# Antibody Fv substitutions against a Spirosoma HTH LytTR-type domain-containing protein

Target (residues unprefixed): MDQGEGNYSIIYTLDQKYVLKRSLRKVMDDLPNYFIQAQKAYLVNQHHIESIKGSTLEINQQLIPIGRNYRKQLLESIVSIY

Starting Fv (heavy chain H:, light chain L:, each numbered sequentially): VH: QVQLVQSGAEVKKPGSSVKVSCKASGGSIRRLLISWVRQAPGQGLEWMGWIFLLVDKTNYAQKFQGRVIITADESSNTAYMELNSLKSEDTAVYYCAKNKPVYKPPRISSGVNPFDIWGQGTMVTVSS VL: DIVLTQTPLSLPVSLGDQASISCRSSQSVVDKNGNNALHWYLQKPGQSPKLLIYKASNRYSGVPDRFSGSGSGTDFTLKISRVEAEDLGVYFCSQSLSHSSITFGAGTKLELK

The predicted pose of the binder on its target:
């Protein structure tokens, strides 16, 4: 379903996917720092990422594509907490 | 508590290779950023590279690029460092070490954390 | 690579003395968050290095409060308020500003007079 031009954010956690009608920036302000942007409107809990290979991350056995413009920052963020 | 236990001392001839192991316990090697650091007798510390299985990456210090191969095996929870074309100046104690984790990361990613847990070291002697 | 210069290279002391060790970097080690990516390790004779101070001034778990770190940018100091026998060994500073280059100072040997 097309969500239109509204400010929607998608949050991937260990076992849940949440779709919120809120801008990504506002959602990030309310979440712990370990939620990181993987795409324009996608946040993932980096503590629960199972693997990253190429431009794809795995969380809860799901493969989620990493946006090209977000890959470098995502990898740097993950390395910074280990 | 994570612990890192390394393989025993080795004596090697010039031109040969050595492969040192570093077995982790108390945590999965997949989620450890493991570096290798060496120390020649009476000398300082020299970083060689790191491996991080979680993101499927290795990174090598420029000095060792082309001679060192760092690997890890998740099933045995063990990291390895192989140094090829050995010379007498490669005589050193080789350490594996892991980064100190950060509970709450900053919003801007930067830097690399220091090493909080070190293996006991593996003496590699290269002599004719 | 960022060069770290430690002074002195040898620091003879008596037990109970105050000790001070300097580390200067060839360029700033301040990261994007304003933290100093400069750390201190102690290597006791026959042992692997142990983390003492991270990000210039934070004591690692279990490190006594007689150890303190200070400085920013390029100029850093490790101080020991009252040297004990267990503090003898070689102290290294290290910088970790970049994922691809981690460097160490040459070390300062803290030894009895």
């Amino acid at each position: 379903m097309d969500q239109g031009e509204g400010n929607y954010s998608i949050i991937y956690t260990l076992d849940q996917k949440y779709v919120l009608k809120r801008s990504l920036r506002k959602v990030m302000d309310d979440l712990p720092n370990y939620f990181i942007q993987a795409q324009k409107a996608y946040l993932v809990n980096q503590h629960h990422i199972e693997s990253i290979k190429g431009s794809t991350l795995e969380i809860n056995q799901q493969l989620i594509p990493i946006g090209r413009n977000y890959r470098k920052q995502l990898l740097e963020s993950i390395v910074s907490i280990y | 508590q994570v612990q890192l236990v390394q393989s025993g001392a080795e004596v090697k001839k010039p031109g040969s290779s050595v492969k040192v192991s570093c077995k982790a316990s108390g945590g999965s090697i997949r989620r450890l950023l493991i570096s290798w650091v060496r120390q020649a007798p009476g000398q300082g510390l020299e970083w060689m590279g790191w491996i991080f299985l979680l993101v499927d990456k290795t990174n090598y210090a420029q000095k060792f690029q082309g001679r060192v191969i760092i690997t890890a095996d998740e099933s045995s929870n063990t990291a390895y460092m192989e140094l090829n074309s050995l010379k007498s100046e490669d005589t050193a104690v080789y350490y594996c070490a892991k980064n100190k984790p950060v509970y709450k990361p900053p919003r801007i990613s930067s830097g690399v954390n220091p090493f909080d847990i070190w293996g006991q070291g593996t003496m590699v002697t290269v002599s004719s | 690579d960022i060069v770290l210069t430690q002074t002195p290279l040898s620091l003879p002391v008596s037990l109970g003395d105050q000790a001070s060790i300097s580390c200067r970097s060839s360029q700033s080690v301040v990261d994007k968050n304003g933290n100093n990516a400069l750390h201190w390790y102690l290597q006791k004779p026959g042992q692997s290095p142990k983390l003492l101070i991270y990000k210039a001034s934070n004591r690692y778990s279990g490190v006594p409060d007689r150890f303190s770190g200070s400085g920013s940018g390029t100029d850093f100091t490790l101080k020991i308020s009252r040297v004990e026998a267990e503090d003898l060994g070689v102290y290294f500073c290290s910088q970790s500003l970049s994922h691809s280059s981690i460097t160490f100072g040459a070390g300062t040997k803290l030894e009895l007079k």

All structures and binding outcomes here were predicted from models of the complex, and none was measured.

## CDR contacts with Asn33 and the C-terminal helix

Round 1 changed H:Pro105 to Leu in CDR-H3. The proline lay against Asn33, Tyr34 and Ile81, and its backbone hydrogen-bonded to Asn33. Predicted affinity was far lower than for the starting design, which remained the current lead. The variant could not be placed reliably, perhaps because the loop needed proline's rigid ring.

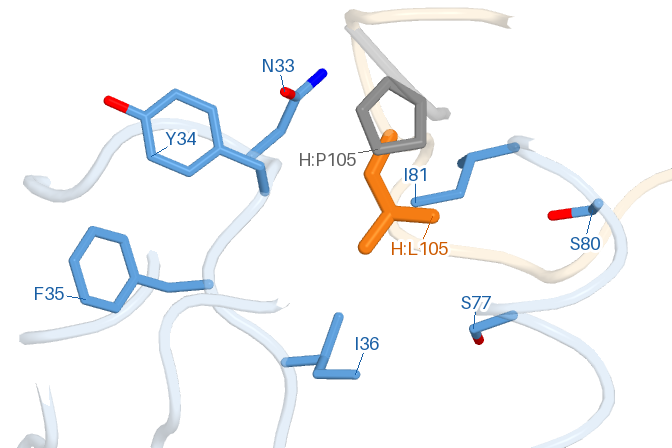
H:Pro105 to Leu near Asn33, Tyr34 and Ile81, with the old side chain gray, the new one orange and target residues blue. In every panel, a dashed line is a polar contact in that particular model; the text counts only contacts that most of the models share.

Round 2 combined H:Phe52 to Arg in CDR-H2 with L:His99 to Arg in CDR-L3. The phenylalanine covered Ile78, Val79 and Tyr82, and the histidine contacted Val79. The pair was predicted to diminish binding sharply, and no dependable binding mode emerged. Two charges probably suited this nonpolar patch poorly.

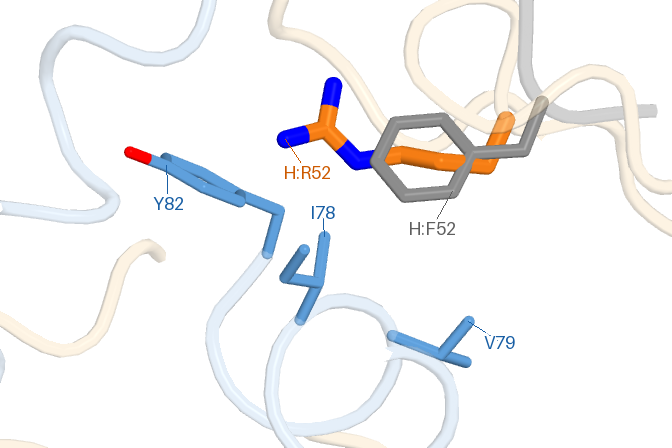
H:Phe52 to Arg beside Ile78, Val79 and Tyr82.

Round 3 changed H:Leu54 to Phe and H:Val102 to Ile. The CDR-H2 leucine rested on Glu50 and Tyr82 and shared a backbone hydrogen bond with Ile52, while the CDR-H3 valine shared one with Ile81. The result was far inferior by the score. Either larger side chain might have disturbed these bonds, but the model was too uncertain to tell.

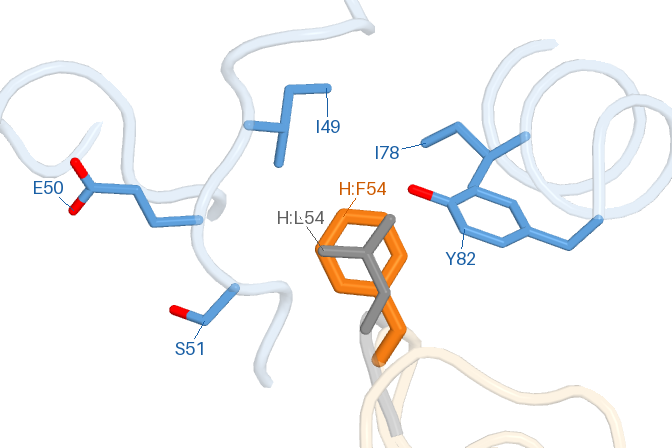
H:Leu54 to Phe near Glu50, Ile78 and Tyr82.

## The surface around Val79, Ile81 and Tyr82

Round 4 changed H:Leu33 to Ile in CDR-H1 and H:Val112 to Ile in CDR-H3. The leucine touched Tyr82, and the valine had no consistent target contact. Predicted affinity was higher, and this design became the current lead. H:Ile33 reached Val79 as well as Tyr82, and H:Ile112 grazed Val79. Fuller nonpolar coverage of Val79 plausibly helped, although neither substitution was tested alone.

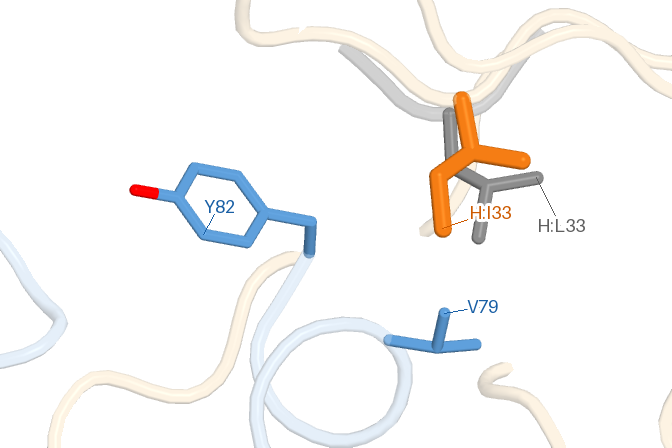
H:Leu33 to Ile beside Val79 and Tyr82.

Round 5 changed H:Val102 to Met, at the residue whose backbone bonded to Ile81. This was expected to reduce affinity relative to the current lead. Methionine kept the bond and added packing against Ile81, and H:Arg107 gained a hydrogen bond to the Pro32 backbone. However, H:Val55 lost Ile78, and H:Ser109 lost its hydrogen bond and packing with Ser77. The longer side chain may have shifted the loops, costing more than it added.

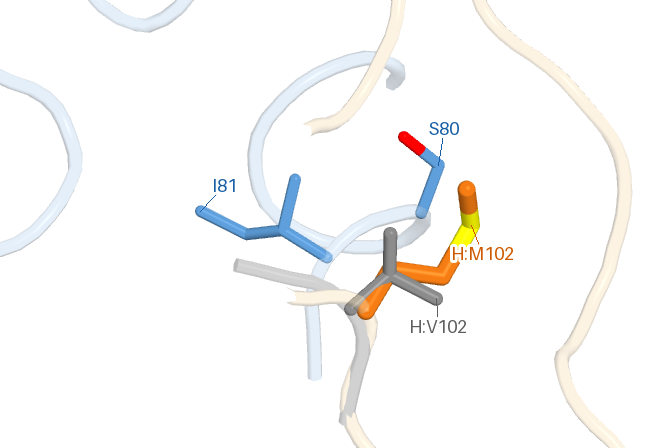
H:Val102 to Met beside Ser80 and Ile81.

Round 6 paired H:Ile33 to Met with H:Leu54 to Phe. Both original residues touched Tyr82, with the isoleucine also meeting Val79 and the leucine Glu50 and Ile52. The combination was computed to be strongly unfavorable and gave no trustworthy complex. Crowding around Tyr82 was one possible cause.

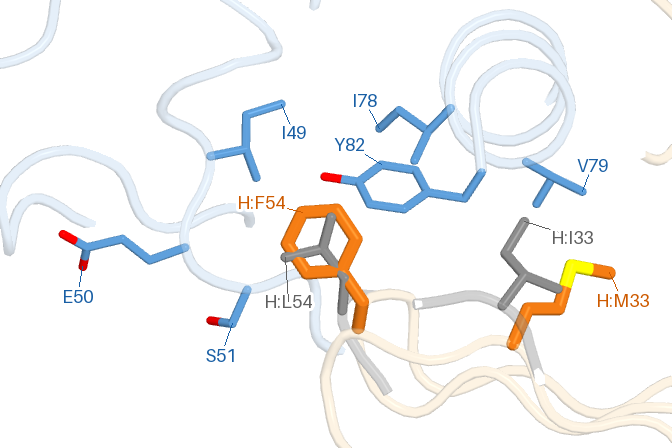
H:Leu54 to Phe and H:Ile33 to Met near Glu50, Val79 and Tyr82.

## The CDR-H3 prolines and the CDR-H2 tip

Round 7 changed H:Pro105 to Arg and H:Pro106 to Ala. The first proline contacted Asn33, Tyr34 and Ile81, and the second lay against Ser80. Predicted affinity fell steeply, and the binding geometry was unresolved. Removing consecutive prolines probably loosened the loop.

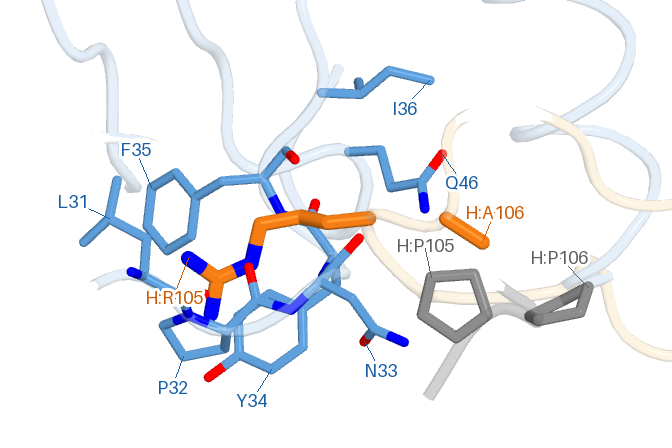
H:Pro105 to Arg and H:Pro106 to Ala, overlaid on the earlier design's pose near Pro32, Asn33 and Tyr34.

Round 8 changed H:Val55 to Met in CDR-H2 and H:Asn113 to Gln in CDR-H3. The valine nestled against Ile52, Leu75 and Ile78, while the asparagine hydrogen-bonded to the backbones of Ser80 and Tyr82. The variant was inferior by the score. Methionine traded Ile52 for Val79, glutamine kept only the Ser80 bond, and H:Ser109 lost its bond to Ser77. The longer side chains apparently fitted less well despite their similar chemistry, though their effects could not be separated.

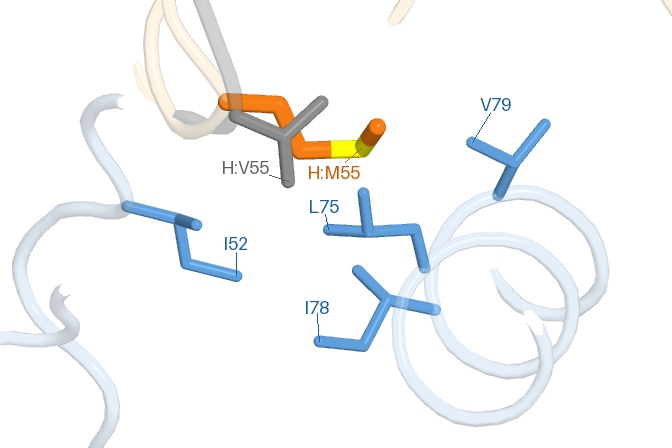
H:Val55 to Met among Ile52, Leu75, Ile78 and Val79.

Round 9 changed H:Phe52 to Leu and H:Pro106 to Leu, replacing the ring over Ile78, Val79 and Tyr82 and the proline against Ser80. Together they were expected to reduce affinity greatly. No reliable arrangement was found, which could reflect lost aromatic surface, a more flexible CDR-H3, or both.

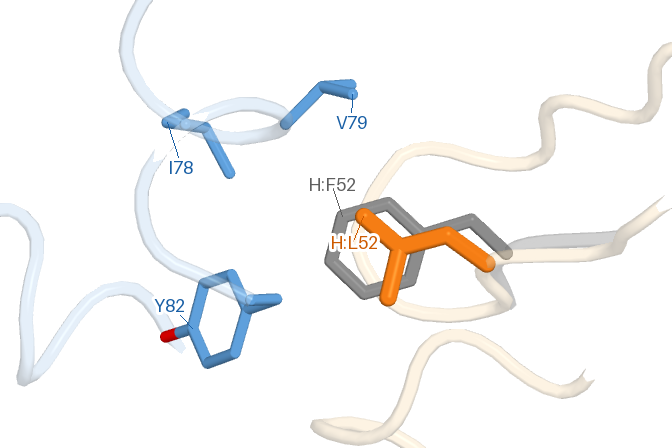
H:Phe52 to Leu beside Ile78, Val79 and Tyr82.

Round 10 combined H:Leu54 to Ile with H:Gly111 to Glu. The leucine contacted Glu50, Ile52 and Tyr82, and the CDR-H3 glycine only brushed Val79. Predicted affinity was much lower, and the placement was uncertain. Isoleucine's branch near the backbone may have fitted badly, or glutamate may have brought bulk and charge too close to Val79.

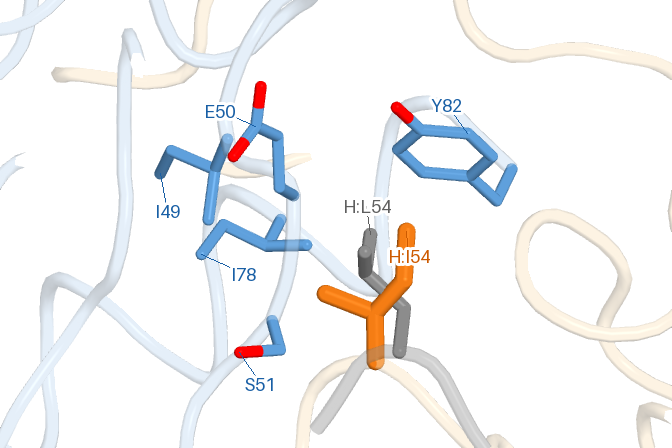
H:Leu54 to Ile, overlaid on the earlier design's pose near Glu50, Ile78 and Tyr82.

Round 11 changed H:Leu54 to Ile and H:Pro105 to Ile, altering the residues that faced Glu50 and Tyr82 at one site and Asn33, Tyr34 and Ile81 at the other. This was predicted to diminish binding severely, and the model did not settle on a credible complex. Hydrophobicity alone seemed insufficient at one or both positions.

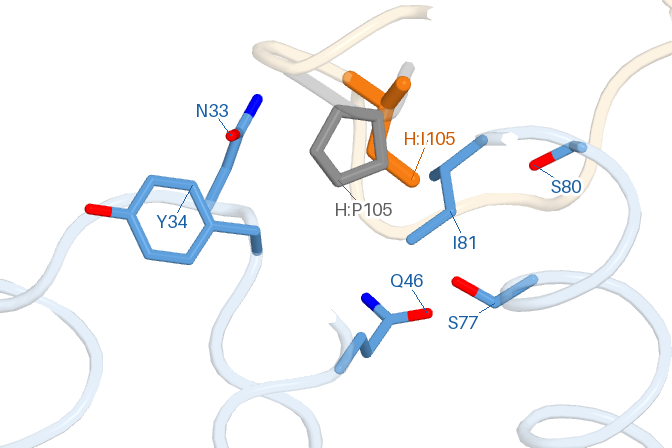
H:Pro105 to Ile near Asn33, Tyr34 and Ile81.

Round 12 changed H:Ile33 to Val and H:Pro106 to Ile. The isoleucine touched Val79 and Tyr82, and the proline touched Ser80. The pair was computed to be highly unfavorable, leaving no dependable contacts to inspect. Valine's shorter reach or the loss of proline's constraint could have been responsible.

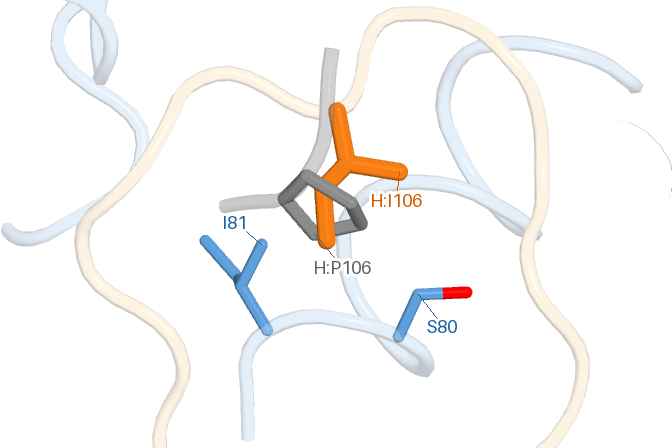
H:Pro106 to Ile beside Ser80 and Ile81.

Round 13 changed only H:Pro105 to Thr, again at the contact with Asn33, Tyr34 and Ile81. Predicted affinity was far lower. Threonine preserved the backbone bond to Asn33 and the Ile81 contact but lost the packing against Asn33 and Tyr34, and H:Asn99 no longer rested on Tyr82. Together with the leucine result, this suggested that proline's shape and rigidity mattered beyond the hydrogen bond.

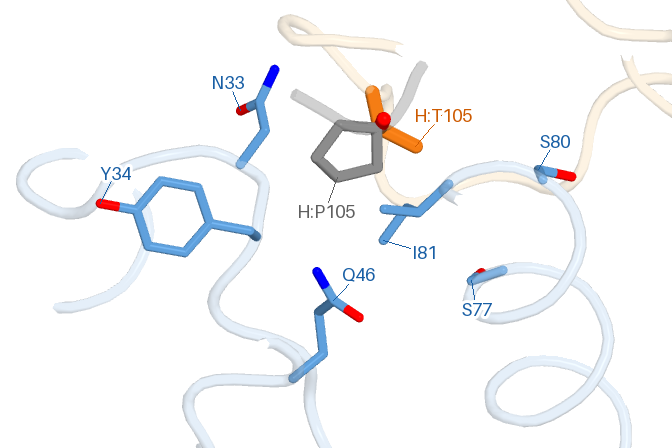
H:Pro105 to Thr near Asn33, Tyr34 and Ile81.

## Tyr82 and the neighboring His47–Ile52 segment

Round 14 changed H:Phe52 to Val and H:Asn113 to Val. The phenylalanine spanned Ile78, Val79 and Tyr82, and the asparagine bonded to the Ser80 and Tyr82 backbones. The design was far inferior by the score and could not be positioned with confidence. Valine offers neither a broad ring nor side-chain hydrogen bonds, so either loss might have mattered.

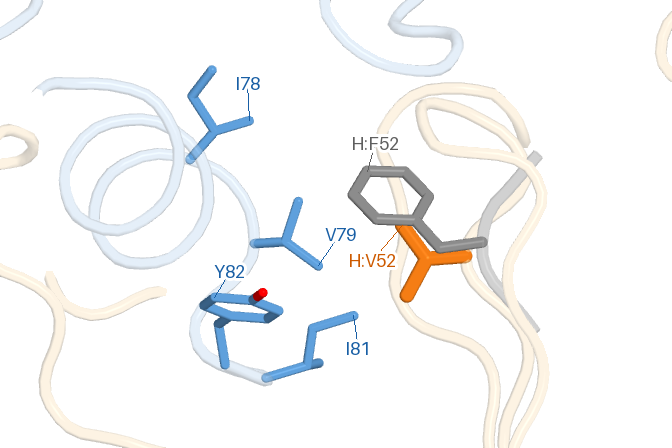
H:Phe52 to Val near Ile78, Val79 and Tyr82.

Round 15 changed H:Pro101 to Arg, at a CDR-H3 residue that made only glancing contact with Ile81 and Tyr82. The substitution was predicted to boost binding and was carried forward into the current lead. Arginine hydrogen-bonded to His47 and Tyr82 and lay against Tyr82. Its long, polar-tipped side chain apparently outweighed the losses elsewhere: H:Asn99 packing with Tyr82, and H:Ser109 contacts with Glu76 and Ser77.

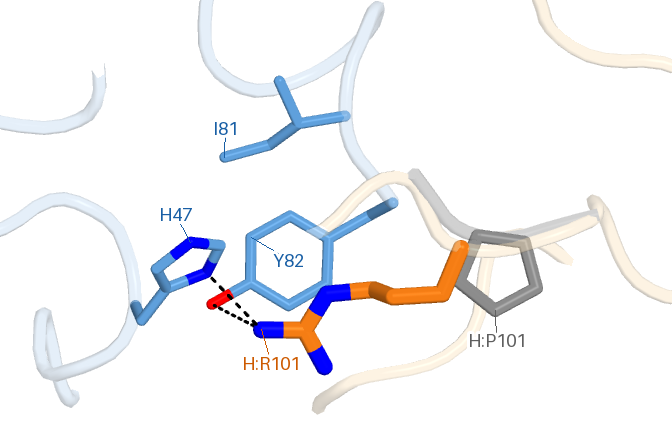
H:Pro101 to Arg beside His47, Ile81 and Tyr82.

Round 16 changed H:Leu54 to Ser, replacing the residue that rested on Glu50 and Tyr82 and bonded to Ile52. Predicted affinity was much lower, so the current lead stood. The backbone bond survived and H:Asn99 regained its packing with Tyr82, but serine lost both of leucine's packing contacts. The leucine side chain therefore appeared important in its own right.

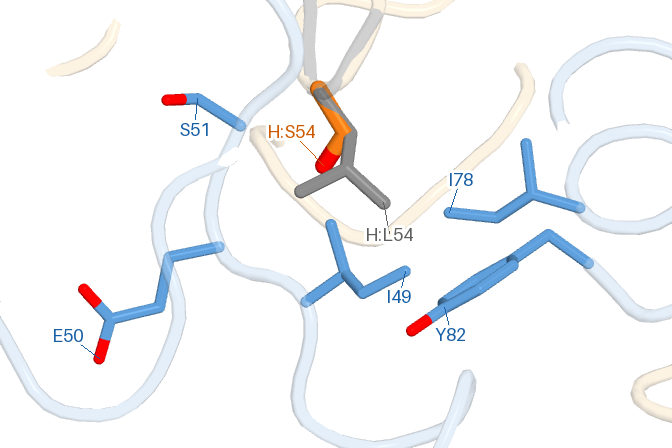
H:Leu54 to Ser near Glu50, Ile78 and Tyr82.

## The assembled interface

The best design came from round 15 and carried H:Leu33 to Ile, H:Val112 to Ile and H:Pro101 to Arg. Its predicted affinity was far higher than that of the starting design, and its interface was modeled with moderate confidence.

Final Fv: VH: QVQLVQSGAEVKKPGSSVKVSCKASGGSIRRLIISWVRQAPGQGLEWMGWIFLLVDKTNYAQKFQGRVIITADESSNTAYMELNSLKSEDTAVYYCAKNKRVYKPPRISSGINPFDIWGQGTMVTVSS VL: DIVLTQTPLSLPVSLGDQASISCRSSQSVVDKNGNNALHWYLQKPGQSPKLLIYKASNRYSGVPDRFSGSGSGTDFTLKISRVEAEDLGVYFCSQSLSHSSITFGAGTKLELK

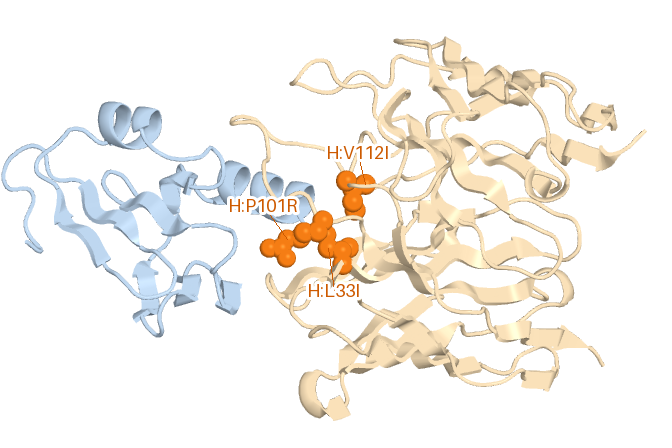
The whole final complex, with the target pale blue, the binder pale orange and side chains that differ from the start as orange spheres.

## What this target wants from a binder

The predictions favored close nonpolar coverage of the C-terminal helix and Tyr82. That meant isoleucines at H:33 and H:112 near Val79 (tested together), aromatic H:Phe52 over Ile78, Val79 and Tyr82, H:Leu54 against Glu50 and Tyr82, and compact H:Val55 against Ile52 and Leu75.

They also favored hydrogen-bonding side chains around this patch, most clearly H:Arg101 reaching His47 and Tyr82. In the final model, H:Arg31, H:Asn99, H:Arg107 and H:Asn113 bonded to target backbone, while H:Leu54, H:Val102 and H:Pro105 used their own backbones to bond to Ile52, Ile81 and Asn33.

The clearest changes to avoid were replacing H:Pro105, shrinking H:Leu54 to serine and lengthening H:Val102 to methionine. Replacements of H:Phe52, H:Pro106, H:Val55 or H:Asn113, and new charges near Val79, were also computed to be unfavorable, but were tested only in pairs. Both predicted gains came from improving positions with little contact while leaving the main contacts in place.